# Mutating a helical minibinder against a ribosomal subunit interface protein

A histidine, set in a helix among acidic residues, marked the binding site on the target, a ribosomal subunit interface protein from Actinomycetes (possibly one domain of it). All structures and binding outcomes here were predicted by a computer model, not measured.

Target sequence: MQIQVNTDNNVDSGDQLTKLVEDGIEMALGPQSMRITRVDVHFGDESAGRATEADMKCMIEVRPASHEPVVVTDHASTTEEAFHGAVDKMQHLLASLFGKLDDRHPGQPSGKRS

Starting binder, 66 residues: SEKEEILMELWNYYHSLYLKRRKVRKLIKKAEKAGDEVAEDLKELFELVDKAIEKTSKAIEAVKAA

Modelled complex:
């Protein structure tokens, strides 16, 4: 499972944000990592249009091995909060998606044969 | 491993605290907009949740270092 983190020019990016995201994706999506080829995380600052309140956007795109990419977005006052909100959405989306895919392929072998 | 299980549980708790802190922040904004004095109690709750995030982060790093 490859993880890539990108930020818009107007977002303060640093080693702390990159580490937060890499660790968070590994913890949150790691149990599904054999079904995921790539995760892209992108941060944007959308505050400029409102001028009065921070509006940080986090977008997570997951590329499953056997399905088209799926995308979630979330917005919060900080990049950290936007990230955790987007992770929560992606976990729910992937649980539903992989549940549906498993239902379409009944009898596929599990790792518990012994 | 036991270490990996502990890390996963701590991270899930850490993650849930961020989600709760975000909800508390939204409640503070609603209370302030309404002029409701409960906003001060919610700000205290926010600080407690924020402290819990800090402590959980330290616990995760301590477990990784062990």
């Amino acid at each position: 499972m490859q993880i890539q983190v990108n930020t818009d020019n107007n977002v303060d990016s640093g080693d702390q944000l990159t580490k937060l995201v890499e660790d968070g994706i590994e913890m949150a999506l790691g149990p599904q990592s054999m079904r995921i080829t790539r995760v892209d995380v992108h941060f944007g600052d959308e505050s400029a249009g409102r001028a009065t309140e921070a509006d940080m956007k986090c977008m997570i795109e997951v590329r499953p091995a056997s399905h088209e990419p799926v995308v979630v977005t979330d917005h919060a006052s900080t990049t950290e909060e936007a990230f955790h909100g987007a992770v929560d959405k992606m976990q729910h989306l992937l649980a539903s998606l992989f549940g549906k895919l498993d239902d379409r392929h009944p009898g596929q072998p599990s790792g518990k044969r012994s | 491993s036991e270490k990996e299980e502990i890390l996963m549980e701590l991270w899930n708790y850490y993650h849930s605290l961020y989600l709760k802190r975000r909800k508390v922040r939204k409640l503070i904004k609603k209370a302030e907009k309404a002029g409701d004095e409960v906003a001060e109690d919610l700000k205290e709750l926010f600080e407690l949740v924020d402290k819990a995030i800090e402590k959980t982060s330290k616990a995760i790093e301590a477990v990784k270092a062990a």

On the binder's first helix, Y14, H15 and Y18 surrounded that histidine, target H84. Binder W11 lay against target G24, M27 and A28, and M8 against target P31. Binder R21, R22, R25 and K29 paired with target carboxylates, while the second helix reached target K19 and D23. Each trial was compared with the parent sequence, the best design up to that point.

## Trial 1

K30->A/E37->P made the binder more likely to bind, by the model. Neither position held a steady contact before or after, although binder M8 gained packing against target M27. Proline may suit the beginning of the second helix, but the direct contacts did not explain the gain. Both mutations were kept.

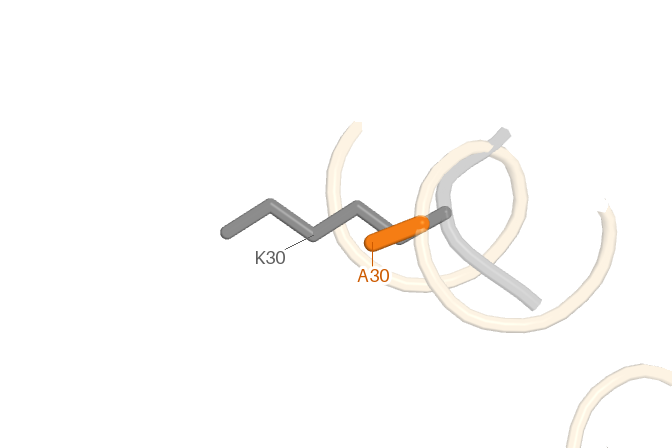
K30->A, with no target residue near enough to draw; close-ups show old side chains in gray, new ones in orange and target residues in blue. Only one of the repeated predictions is pictured each time, with dashes for its possible hydrogen bonds; the text goes by what most predictions agree on, which may be fewer bonds.

## Trial 2

With H15->S/R21->K, modelled binding became far less likely. Binder H15 had hydrogen-bonded to target H84 and packed against H84, V87 and D88, while R21 had formed a salt bridge with target E81. The variant could not be placed reliably, leaving its contacts unknown and the cause unresolved.

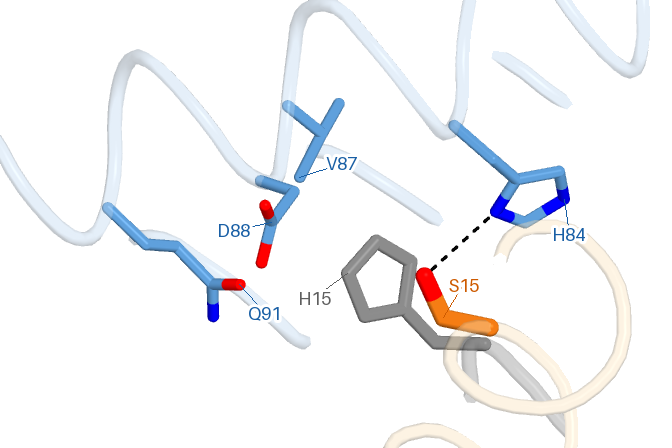
H15->S beside target H84, V87, D88 and Q91.

## Trial 3

The model rated L7->M/K64->Y much less likely to bind. Binder position 7 only grazed target M27 with either side chain. Tyrosine at 64 removed both a salt bridge to target D23 and a like-charge approach to target K19, making little contact in return. Binder R22 also replaced R21 at target E81. The lost D23 pairing may have outweighed any relief from repulsion.

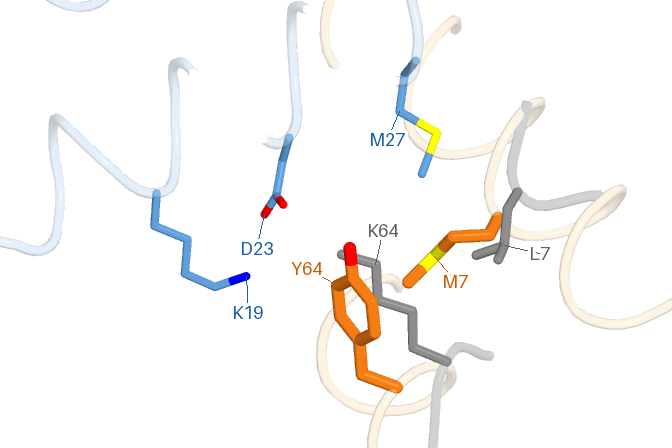
K64->Y and L7->M near target K19, D23 and M27.

## Trial 4

E4->M/R22->S raised the predicted likelihood of binding. Binder position 4 stayed clear of the target. At 22, arginine's salt bridge to target D74 gave way to serine resting against target E81. That bridge was evidently dispensable, and a small residue may have let the helix sit more comfortably. Both mutations entered the parent sequence.

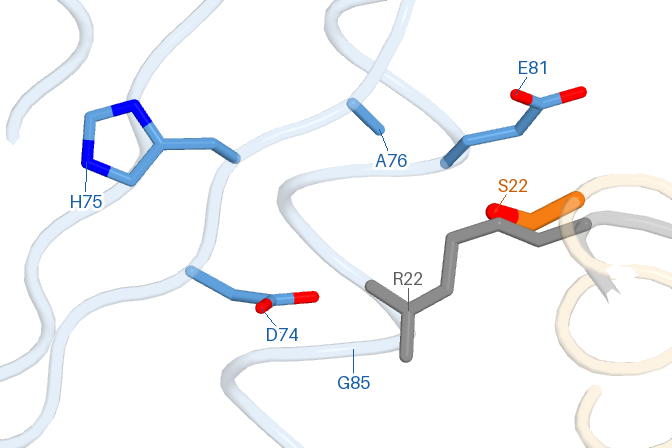
R22->S with target D74, H75, A76, E81 and G85.

## Trial 5

Y18->E/K29->N was less likely to bind, by the model. Binder Y18 had covered target E80 and H84; glutamate still touched H84 but brought a negative charge near target E81, against which binder R21 stopped packing. Asparagine at 29 gave up the salt bridge to target E53. Both changes plausibly worsened the match to this acidic surface.

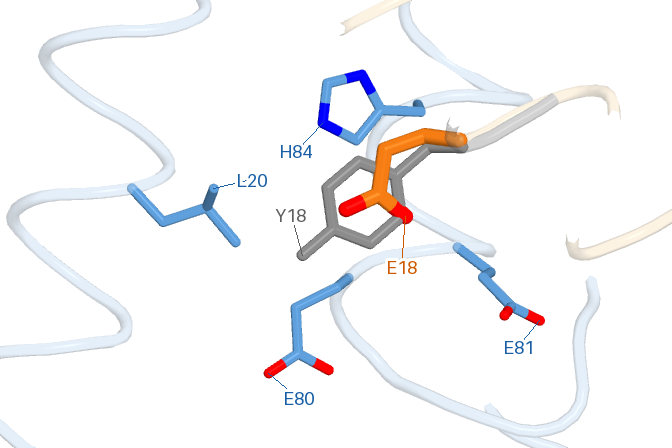
Y18->E among target L20, E80, E81 and H84.

## Trial 6

For M8->Q/H15->S, the computed prospect of binding fell sharply. Glutamine at binder position 8 exchanged packing on target M27 for a hydrogen bond to its backbone. Serine at 15 retained the hydrogen bond and packing with target H84 but no longer reached V87 or D88, suggesting that it was too short to fill the site.

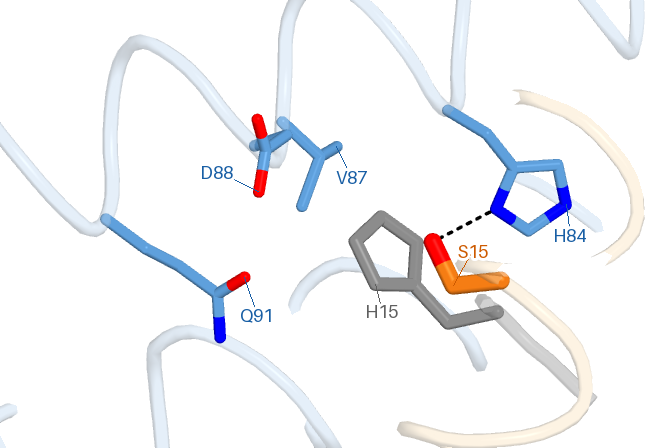
H15->S facing target H84, V87, D88 and Q91.

## Trial 7

H15->Q/S22->Y left the binder far less likely to bind in the model. No dependable arrangement emerged to compare with the parent's contacts, those of H15 around target H84 and of S22 at target E81. Losing the flat imidazole ring or adding bulk at 22 could each have been responsible.

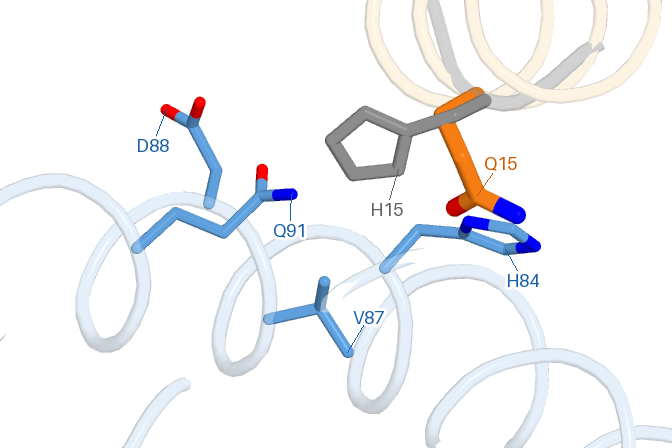
H15->Q, overlaid on the parent's pose, with target H84, V87, D88 and Q91.

## Trial 8

Predicted binding was much less likely after R21->W/K29->R. Tryptophan still lay against target E81 but could not form arginine's salt bridge, and binder position 29 lost its link to target E53. New hydrogen bonds, from binder Y18 to target E80 and binder R25 to target S77, did not compensate. A large neutral ring may fit poorly beside E81.

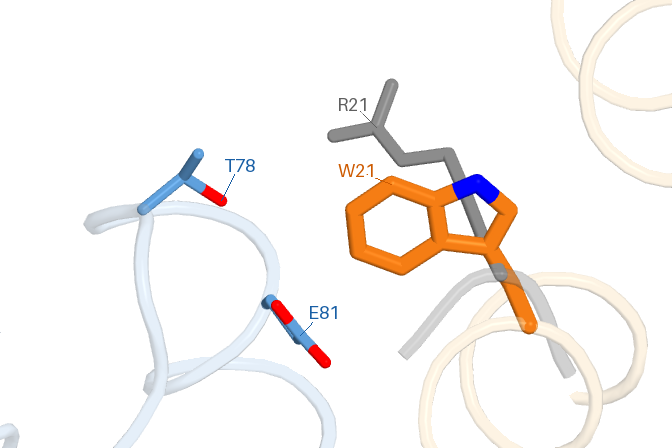
R21->W next to target T78 and E81.

## Trial 9

The model judged L7->F/K29->H far less likely to bind. Phenylalanine at binder position 7 made fuller contact with target M27, whereas the mostly neutral histidine at 29 only brushed target E53, losing lysine's salt bridge. The extra packing thus did not protect the design, and the contacts left the size of the drop unclear.

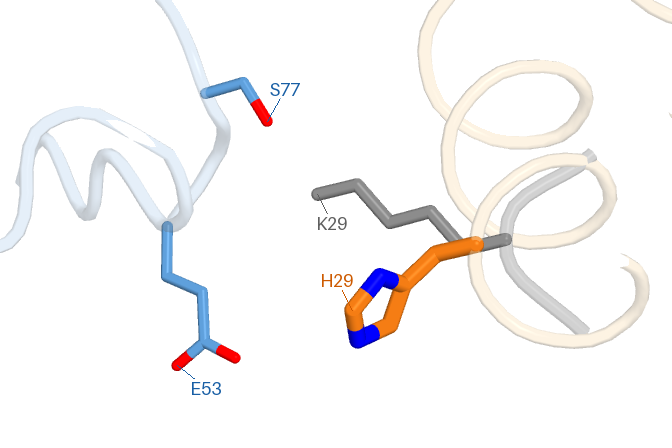
K29->H near target E53 and S77.

## Trial 10

M8->Q/R21->K was more likely to bind, by the model. Binder Q8 hydrogen-bonded to the backbone of target M27 while preserving the packing there. K21 lay against target E81 without arginine's salt bridge, and binder S22 now hydrogen-bonded to E81. Both mutations were carried forward. Each had earlier accompanied H15->S, which implicated that serine in the declines of trials 2 and 6.

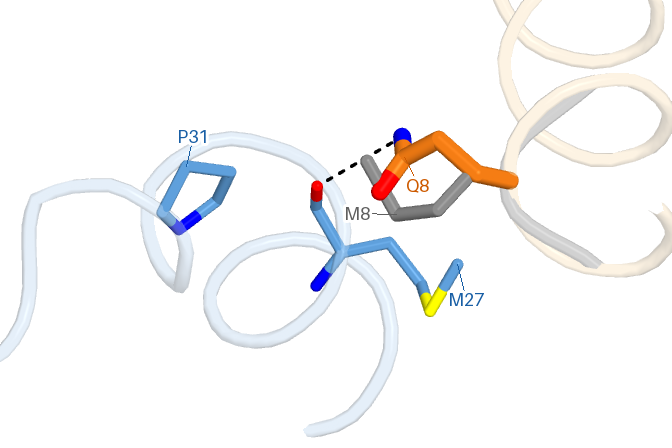
M8->Q beside target M27 and P31.

## Trial 11

Q8->R/S22->Y greatly reduced the modelled likelihood of binding. Arginine at binder position 8 left target M27 for P31, and tyrosine at 22 gave up the hydrogen bond to target E81, scarcely touching target H75. Binder K21 gained a salt bridge to E81, yet the two larger side chains apparently cost more than it returned.

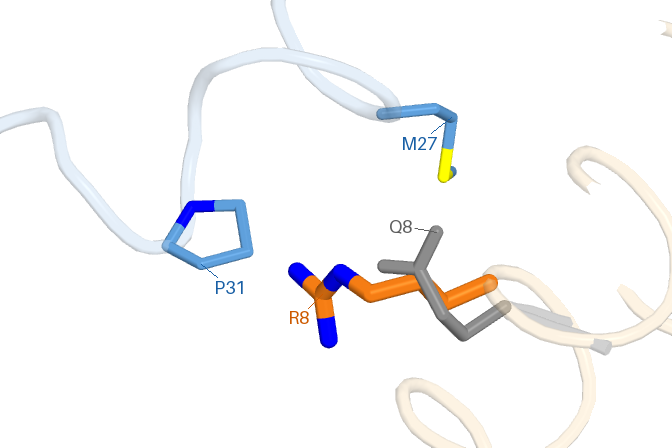
Q8->R with target M27 and P31.

## Trial 12

K29->R/K51->E was about as likely to bind as the parent sequence, by the model, and was not kept. Binder K29 by now only skimmed target E53, and arginine similarly skimmed target S77. The charge reversal at binder position 51 lay away from the interface, so little contact was at stake.

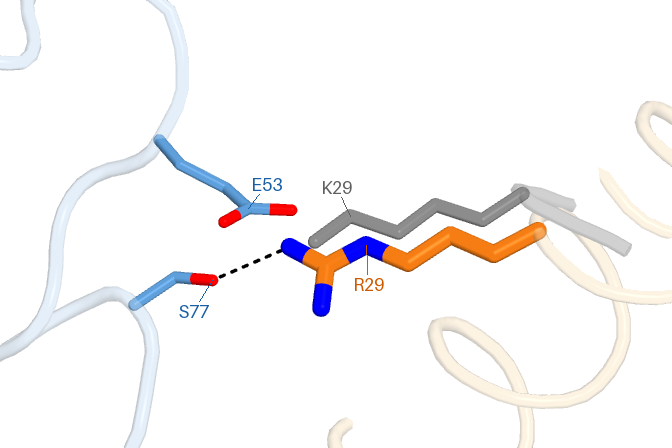
K29->R near target E53 and S77.

## Trial 13

With H15->N/P37->E, the model found binding far less likely. Asparagine hydrogen-bonded to both the side chain and backbone of target H84 but, like serine, missed V87 and D88. Binder Q8 also lost target M27, despite new contacts from L7 to M27 and N12 to target Q91. Binder position 37 remained out of contact. Hydrogen bonding apparently could not replace histidine's broader packing.

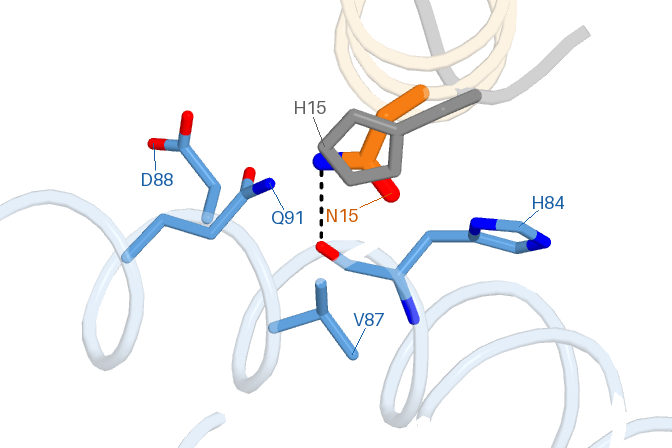
H15->N with target H84, V87, D88 and Q91.

## Trial 14

The predicted chance of binding hardly moved with K29->R/I60->M. Arginine traded a marginal contact with target E53 for a hydrogen bond to target S77, and binder position 60 made no lasting contact either way. A hydrogen bond at this edge seemed to add little, and the parent sequence stood.

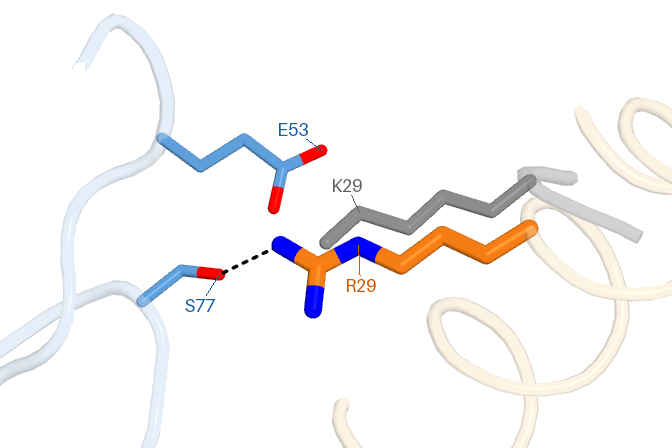
K29->R alongside target E53 and S77.

## Trial 15

V38->A/E40->K left the binder roughly as likely to bind in the model. Both positions, on the second helix, stayed away from the target, consistent with tolerance of a smaller side chain and a reversed charge. Neither mutation was retained.

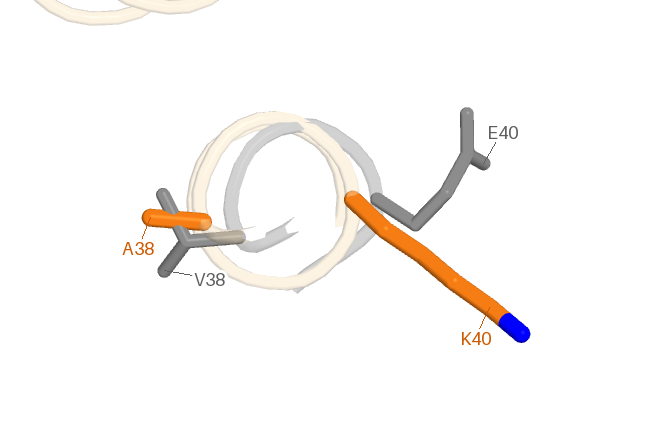
V38->A and E40->K, with no target residue within drawing range.

## Trial 16

By the model, Y14->F/K21->E was less likely to bind. Phenylalanine preserved tyrosine's packing against target H84. Glutamate at binder position 21 placed a like charge beside target E81, and binder S22 lost its hydrogen bond there. Repulsion was the likelier cause, although the mutations were not tested separately.

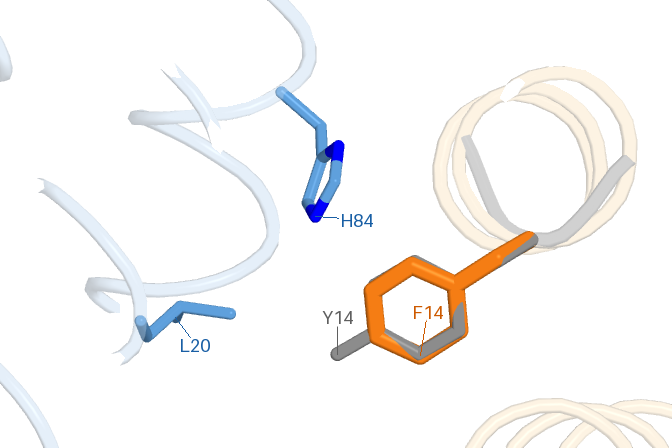
Y14->F near target L20 and H84.

## The best design and the target's preferences

The best design came from trial 10 and carried E4->M/M8->Q/R21->K/R22->S/K30->A/E37->P. It was predicted to be far more likely to bind than the starting binder, with a confidently modelled interface.

Final binder: SEKMEILQELWNYYHSLYLKKSKVRKLIKAAEKAGDPVAEDLKELFELVDKAIEKTSKAIEAVKAA

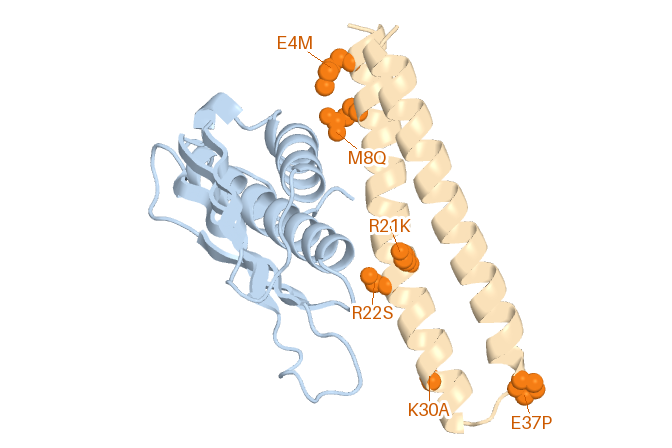
The final complex, with the target in pale blue, the binder in pale orange and side chains that differ from the start as orange spheres.

Because mutations came in pairs, individual preferences remained inferences. The predictions favored histidine at binder position 15, hydrogen-bonding to target H84 while reaching V87 and D88; every variant with serine, glutamine or asparagine there fared far worse. Binder W11, Y14, Y18 and L19 completed the packing around H84, although W11 and L19 were never varied. At position 8, glutamine offered both packing and a backbone hydrogen bond to target M27.

Around target E81, the predictions favored lysine or arginine at binder position 21, a small polar residue at 22 and the salt bridge of the unvaried R25. They also favored retaining binder K64 opposite target D23, while position 29 accepted lysine or arginine in the final background. The changes to avoid were glutamate at 18 or 21, tryptophan at 21, tyrosine at 22 or 64, arginine at 8, and phenylalanine at 7 combined with histidine at 29.